The target is a peroxiredoxin from Burkholderiales.

Target sequence: MVTATRLGKPYCVEIGNGRSVVRSDTHKDGQGGDAGMRPHELLESALAACVCMSIDLAARRAGVTLPACTADVAVDRLDHETGFDIALRFAAPLSHAQQTLVRDAVQASPVARTLGKPIRVRPATIVSG

Starting antibody Fv, with heavy (HC) and light (LC) chains each numbered sequentially: VH: QVQLQESGPGLVKPSETLSLTCTVSGFSVGSAFLHWVRQAPGKGLEWLGVILSSGRTEYNTPFTSRLTISVDTSKNQFSLKLSSVTAADTAVYYCARFRQSSGFHWGQGTLVTVSS VL: EIVLTQSPDFQSVTPKEKVTITCRASQSVFNYLHWYQQKPDQSPKLLIKHATTLVSGIPSRFSGSGSGTDFTLTINSLEAEDAATYYCQQSNLFPFTFGQGTKLEIK

Modelled complex:
Amino acid sequence: MVTATRLGKPYCVEIGNGRSVVRSDTHKDGQGGDAGMRPHELLESALAACVCMSIDLAARRAGVTLPACTADVAVDRLDHETGFDIALRFAAPLSHAQQTLVRDAVQASPVARTLGKPIRVRPATIVSG
Amino acid sequence: QVQLQESGPGLVKPSETLSLTCTVSGFSVGSAFLHWVRQAPGKGLEWLGVILSSGRTEYNTPFTSRLTISVDTSKNQFSLKLSSVTAADTAVYYCARFRQSSGFHWGQGTLVTVSS
Amino acid sequence: EIVLTQSPDFQSVTPKEKVTITCRASQSVFNYLHWYQQKPDQSPKLLIKHATTLVSGIPSRFSGSGSGTDFTLTINSLEAEDAATYYCQQSNLFPFTFGQGTKLEIK
């Protein structure tokens, strides 16, 4: 559960879950700024973070040591689908077994699985007062 | 749709820097993984490197000291610079976008000749 | 780096014959192996993705098989327009690599 609250100037919002806070912003129609990641960058960030965590968890459960990992994620919005490109970089080459573990962990990533399902954005409920 | 177009000098002198630009339409360079590939006349395809959406690069081993790939998001372009060229760098150069779902989407290619 | 070795380097073929091209990887690429066709003065064209998946719009006479290190491209009934150079390419690890190519000519 997260809450986004508009800050004074367009289009900065503050987003919180009761313990942590981040900002999001964008430029549009000559307005806005760079006070935080753009909304689609937050979406990319969710996948990038989950992939890194899933790899770490899989390695720990298997008793496998992995070199340090960096994940780059880019959203690719097409007319009829949205794709996510993922590049993983490790500080040292991976063995075949390590490659298999990493690929399985990415596929099992909860956010990757969520984004891989049909997604429905249901109509909003409006509440006054 | 997605289009990539290479531009730059067709002739470069030995020891100088080969510089090419790829102009992209149909997507943002800041939201893609962008590659350079070359093909020497009568030879096979050779992967040069990639720039990721973050600005991070990965270069093929023979080129790590000579190759720079960069992006200009304001012009929706990305570029290749290859320093200290020799006749062995004569090739058709392609810019391309790679997706695991659809493979490479290629530009038309541009021939660069390294000659005095 | 992952070396891809194609066989044969060159083949002269008669129309309607079956053609088989192999690609061997120096280490497993799982199914991240793709096949391209390139005609003179053209950019490569994707035929098969992920070892076995025929790309939309590519004739059904093309097929791919294999996984891991051993892959095959098959043209079941060669047509004259299939005269081209064929490349395998792996996307498992950077640097991406291509096979050396297989040139097909029509007799």

All structures and binding effects described here are predictions, not measurements.

## Mutant 1: HC L52->F

The predicted outcome of HC L52->F is no real change in binding. In CDR-H2, phenylalanine lies against the same target strand residues as leucine, D72 and A87. Nearby polar contacts are both gained and lost, perhaps cancelling out, and the starting design is retained.

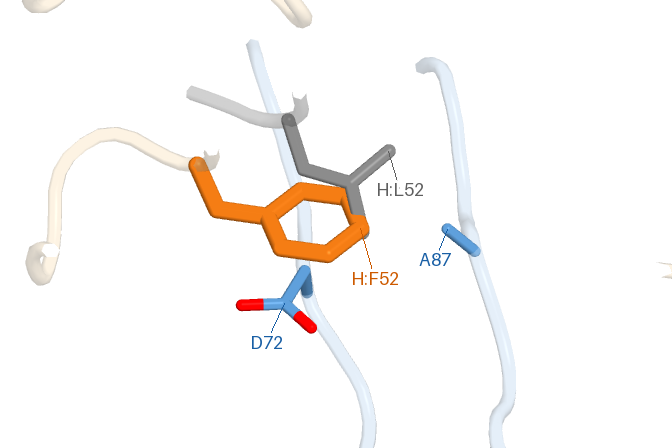
HC L52->F beside target D72 and A87, with the old side chain gray, the new one orange and target residues blue. Throughout, dashed lines are the polar contacts of just the one model drawn; some don't hold up in repeat predictions, and the text doesn't count them.

## Mutant 2: LC F30->Y, LC N92->G

Introduced into the starting design, LC F30->Y and LC N92->G are predicted to impair binding. Originally, F30 in CDR-L1 rests on target helix residues H96, Q99, T100 and R103, while N92 in CDR-L3 hydrogen-bonds to target Q99 and R103. The mutant cannot be placed reliably on the target. Glycine forfeits any side-chain bonds, but either change could be responsible, and both are dropped.

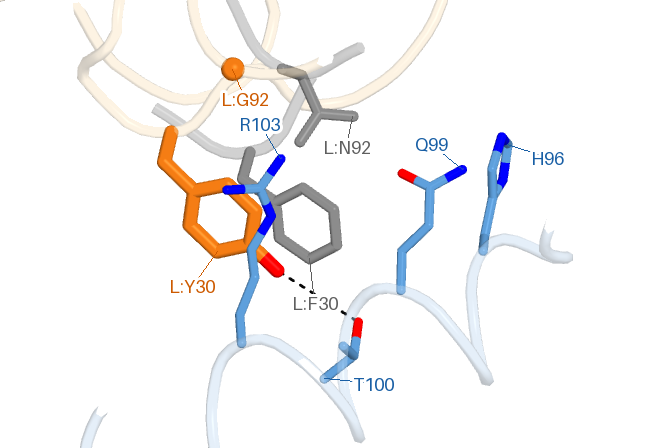
LC F30->Y and LC N92->G with target H96, Q99, T100 and R103.

## Mutant 3: HC L52->F, LC N92->W

Following HC L52->F and LC N92->W, the modelled complex is more stable. HC F52 again meets target D72 and A87. LC W92 keeps a hydrogen bond to target Q99 and replaces hydrogen bonding to target R103 with packing, a role that suits a broad indole ring. Because HC L52->F alone is neutral, the tryptophan probably supplies the gain, alone or in concert with it. Both changes are carried forward.

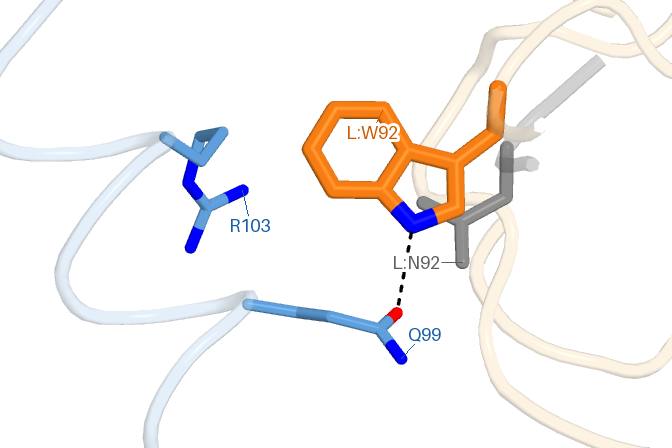
LC N92->W with target Q99 and R103.

## Mutant 4: LC T52->K

The LC T52->K mutant is expected to bind about as well as the best design so far. Neither side chain makes lasting contact with the target from this CDR-L2 position. A hydrogen bond appears between LC Q27 and target H96 without evident benefit, and the change is not kept.

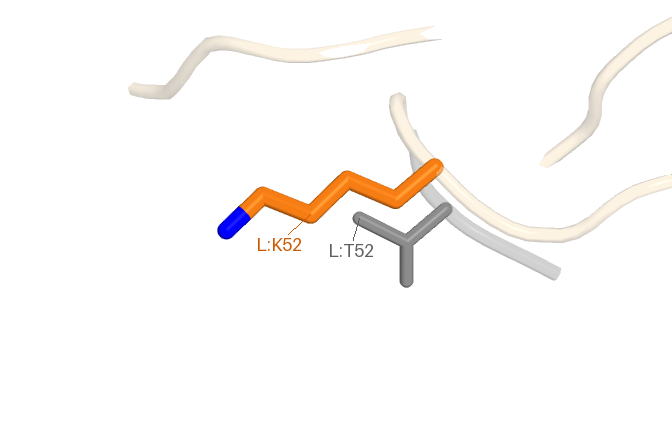
LC T52->K, with no target residue near enough to draw.

## Mutant 5: HC F52->K, HC Q100->N

The computed outcome of HC F52->K with HC Q100->N is a large loss of binding. Beforehand, HC F52 covers target D72 and A87, and Q100 in CDR-H3 meets target D85 through packing and a backbone hydrogen bond. Lysine may pack less well than the ring, and asparagine has a shorter reach, but the mutant has no dependable bound structure to show the cause. Both are discarded.

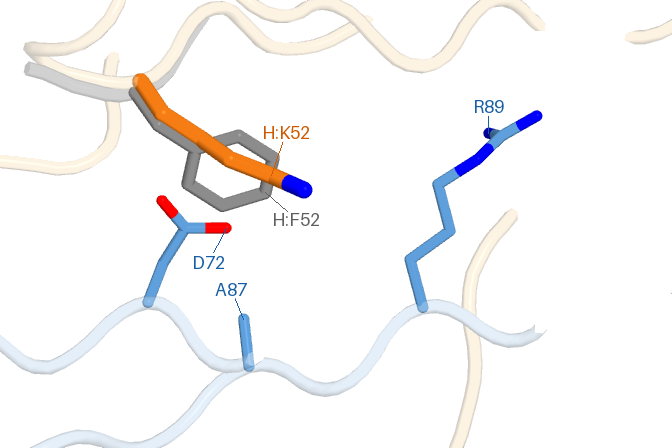
HC F52->K, laid onto the earlier design's pose, with target D72, A87 and R89.

## Mutant 6: HC R56->Q

Swapped into the best design so far, HC R56->Q boosts predicted binding. The CDR-H2 arginine touches target T70 and forms a salt bridge with target D72, but sits near the like-charged target R89. Glutamine instead hydrogen-bonds to R89 and lies against it, while HC F52 shifts from target A87 to R89. Relief of repulsion, together with the new contacts, plausibly outweighs the lost salt bridge. The change is kept.

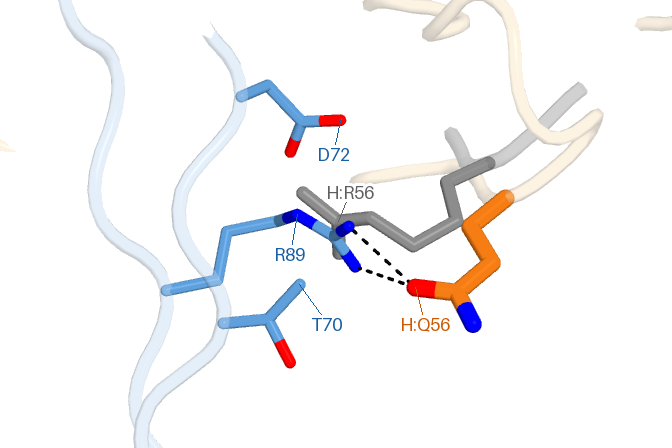
HC R56->Q with target T70, D72 and R89.

## Mutant 7: HC F33->L

Following HC F33->L, the complex is predicted to be less stable. The CDR-H1 phenylalanine spreads across target strand residues D72, A74, D85 and A87, whereas leucine only grazes A87. LC F94 also loses its contact with target A87. This surface seems to need the breadth of the ring, so phenylalanine stays.

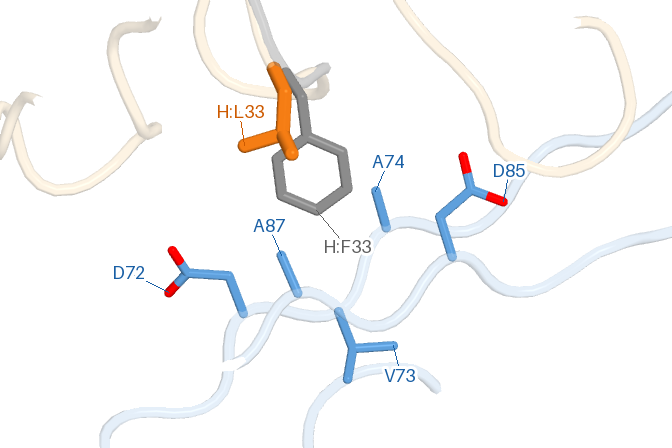
HC F33->L with target D72, V73, A74, D85 and A87.

## Mutant 8: LC F30->L, LC L93->F

The mutant carrying LC F30->L and LC L93->F is expected to bind worse. LC L30 scarcely reaches target R103, on which the phenylalanine rests. In CDR-L3, F93 touches target Q99 as leucine does, but LC Q27 and W92 lose their hydrogen bonds to Q99. Reduced packing at one position or added bulk at the other could explain the loss. Neither change is kept.

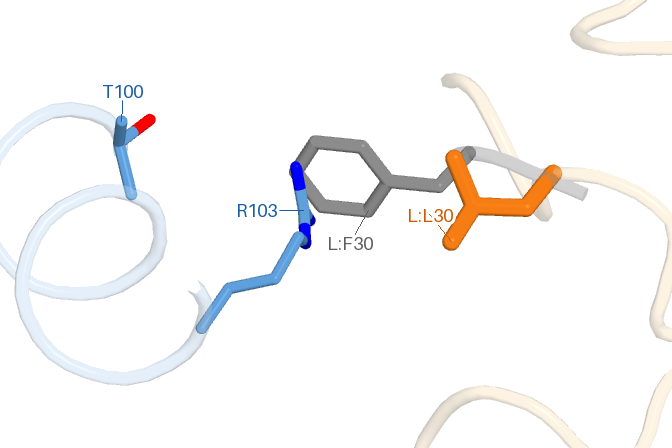
LC F30->L with target T100 and R103.

## Mutant 9: HC S31->D

HC S31->D yields no real change in predicted binding. The CDR-H1 serine only brushes target A74. Aspartate forms a salt bridge with target R38 but also approaches target E41, so attraction and repulsion may offset each other. Serine is retained.

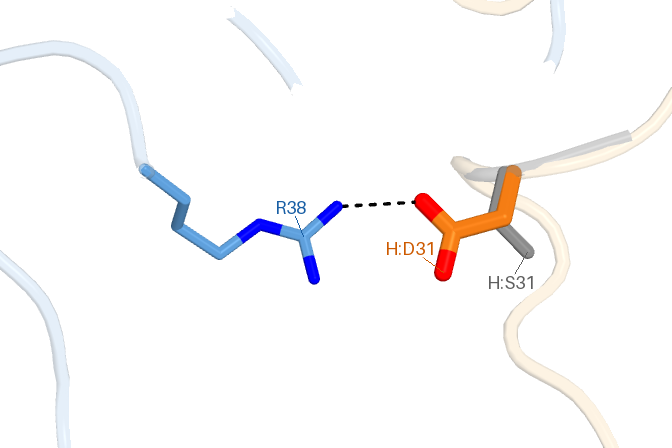
HC S31->D with target R38.

## Mutant 10: HC F52->E, LC F30->E

Placed in the best design so far, HC F52->E and LC F30->E severely impair predicted binding. They remove the rings that lie against target D72 and R89 and against target R103, respectively, and no reliable binding arrangement emerges. Although glutamate could pair with either arginine, charge apparently cannot replace aromatic packing at both sites together. Both changes are discarded.

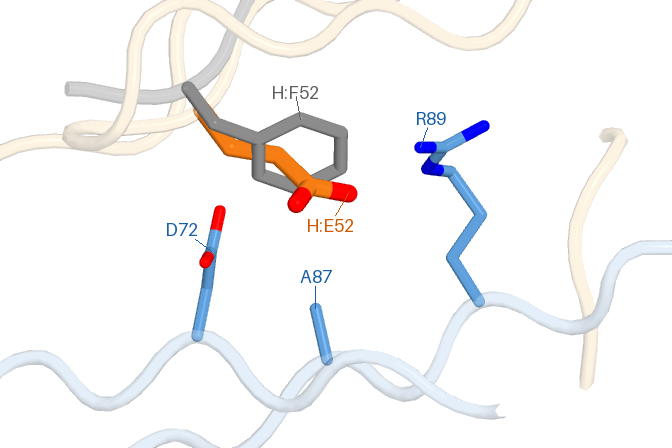
HC F52->E with target D72, A87 and R89.

## Mutant 11: HC T57->A, HC R99->Y

Following HC T57->A and HC R99->Y, the computed complex is more stable. Position 57 in CDR-H2 has no persistent target contact before or after. In CDR-H3, Y99 preserves the hydrogen bond to the backbone of target V75 and the packing against target D76, but gives up the salt bridge to D76. These contacts do not explain the gain, and neither change can be credited alone. Both are carried forward.

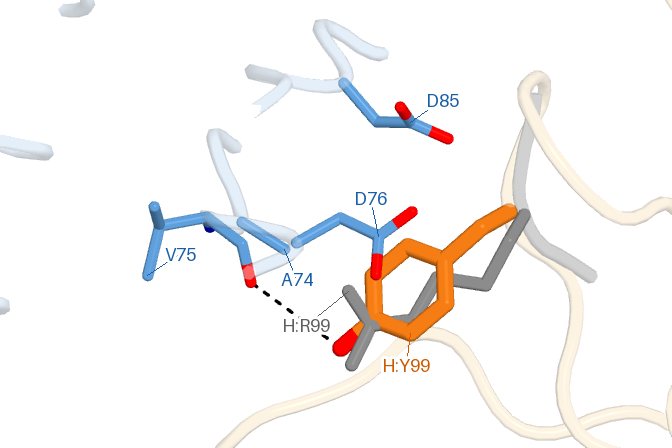
HC R99->Y with target A74, V75, D76 and D85.

## Mutant 12: HC F52->Y

The HC F52->Y mutant is predicted to bind worse. Tyrosine still meets target D72 and R89, but packing is lost between HC Q56 and target R89 and between LC F94 and target A87. The added hydroxyl may unsettle a close fit, and phenylalanine stays.

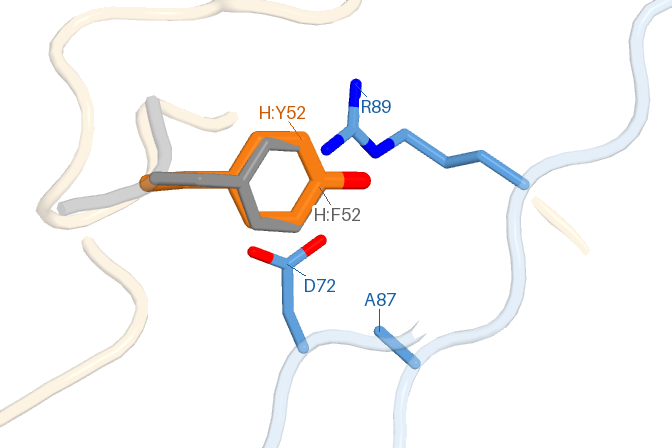
HC F52->Y with target D72, A87 and R89.

## Mutant 13: HC Q56->R, LC W92->N

The predicted outcome of HC Q56->R with LC W92->N is a large loss of binding. HC R56 loses the hydrogen bond to target R89 and returns a positive charge beside it. LC N92 hydrogen-bonds to target R103, but lacks the tryptophan's packing there and its bond to target Q99. The result agrees with mutants 3 and 6, although it does not separate the two reversions. Neither is kept.

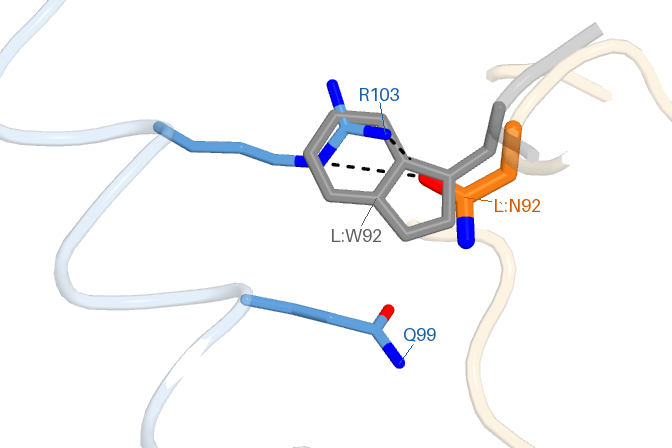
LC W92->N with target Q99 and R103.

## Mutant 14: HC Y99->R, HC Q100->L

Swapped into the best design so far, HC Y99->R and HC Q100->L leave modelled binding essentially unaltered. HC R99 regains the salt bridge to target D76 but lacks the bond to target V75. HC L100 keeps both the packing and the backbone hydrogen bond to target D85, suggesting that glutamine's amide is dispensable. The positions may be tolerant, or the changes may compensate for each other. Neither is adopted.

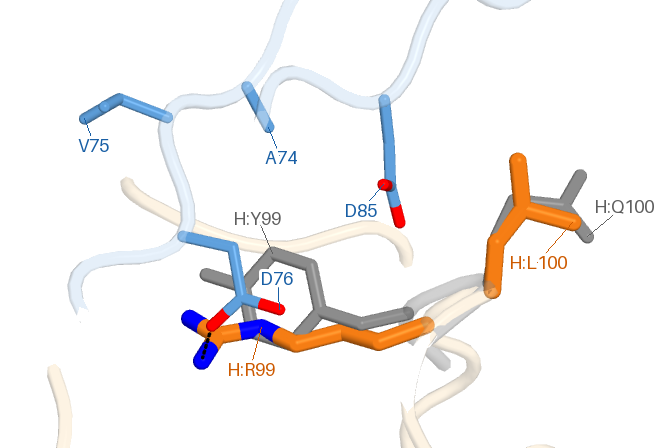
HC Y99->R and HC Q100->L with target A74, V75, D76 and D85.

## Mutant 15: HC S101->Y

Following HC S101->Y, the predicted complex is about equally stable. This CDR-H3 position trades a hydrogen bond to target D76 for packing against target loop residue L78, apparently an even exchange. Serine is retained.

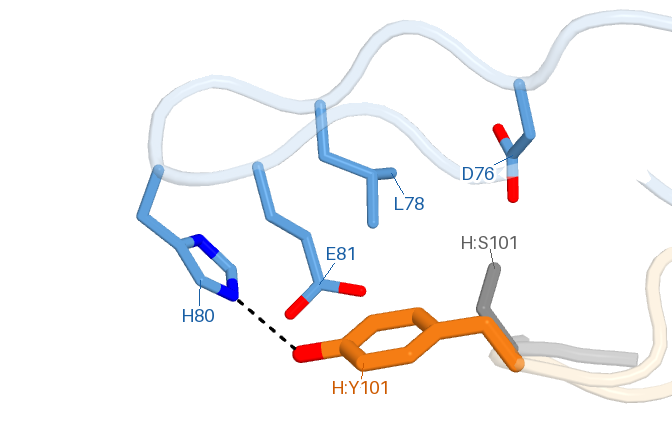
HC S101->Y with target D76, L78, H80 and E81.

## What the predictions favor

The best design overall is mutant 11, which carries HC L52->F, R56->Q, T57->A and R99->Y, plus LC N92->W. It is predicted to bind far better than the starting design, and its interface is modelled with moderate confidence.

Final sequence: VH: QVQLQESGPGLVKPSETLSLTCTVSGFSVGSAFLHWVRQAPGKGLEWLGVIFSSGQAEYNTPFTSRLTISVDTSKNQFSLKLSSVTAADTAVYYCARFYQSSGFHWGQGTLVTVSS VL: EIVLTQSPDFQSVTPKEKVTITCRASQSVFNYLHWYQQKPDQSPKLLIKHATTLVSGIPSRFSGSGSGTDFTLTINSLEAEDAATYYCQQSWLFPFTFGQGTKLEIK

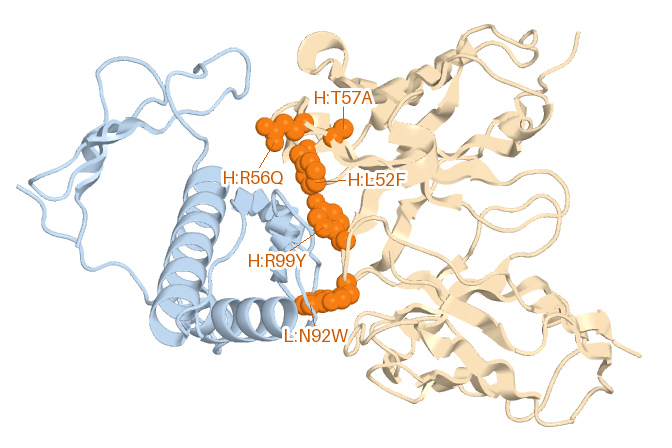
The final complex, with the target pale blue, the binder pale orange and side chains that differ from the start as orange spheres.

On the target's strands, the predictions favor phenylalanine at HC 33, a nonpolar side chain such as phenylalanine at HC 52, and a neutral hydrogen-bonding glutamine at HC 56 beside target R89. HC 99 to 101 engage target V75, D76 and D85 and appear to accept more varied side chains. On the target's helix, the predictions favor tryptophan at LC 92, together with LC F30 and L93, to cover target Q99 and R103.

They disfavor shrinking HC F33 to leucine, adding a hydroxyl to HC F52, and placing arginine at HC 56. Charged residues at HC 52 and replacements of LC F30 also fare poorly, though they are tested only alongside other changes. A salt bridge appears to offer little on this surface when it also brings like charges together.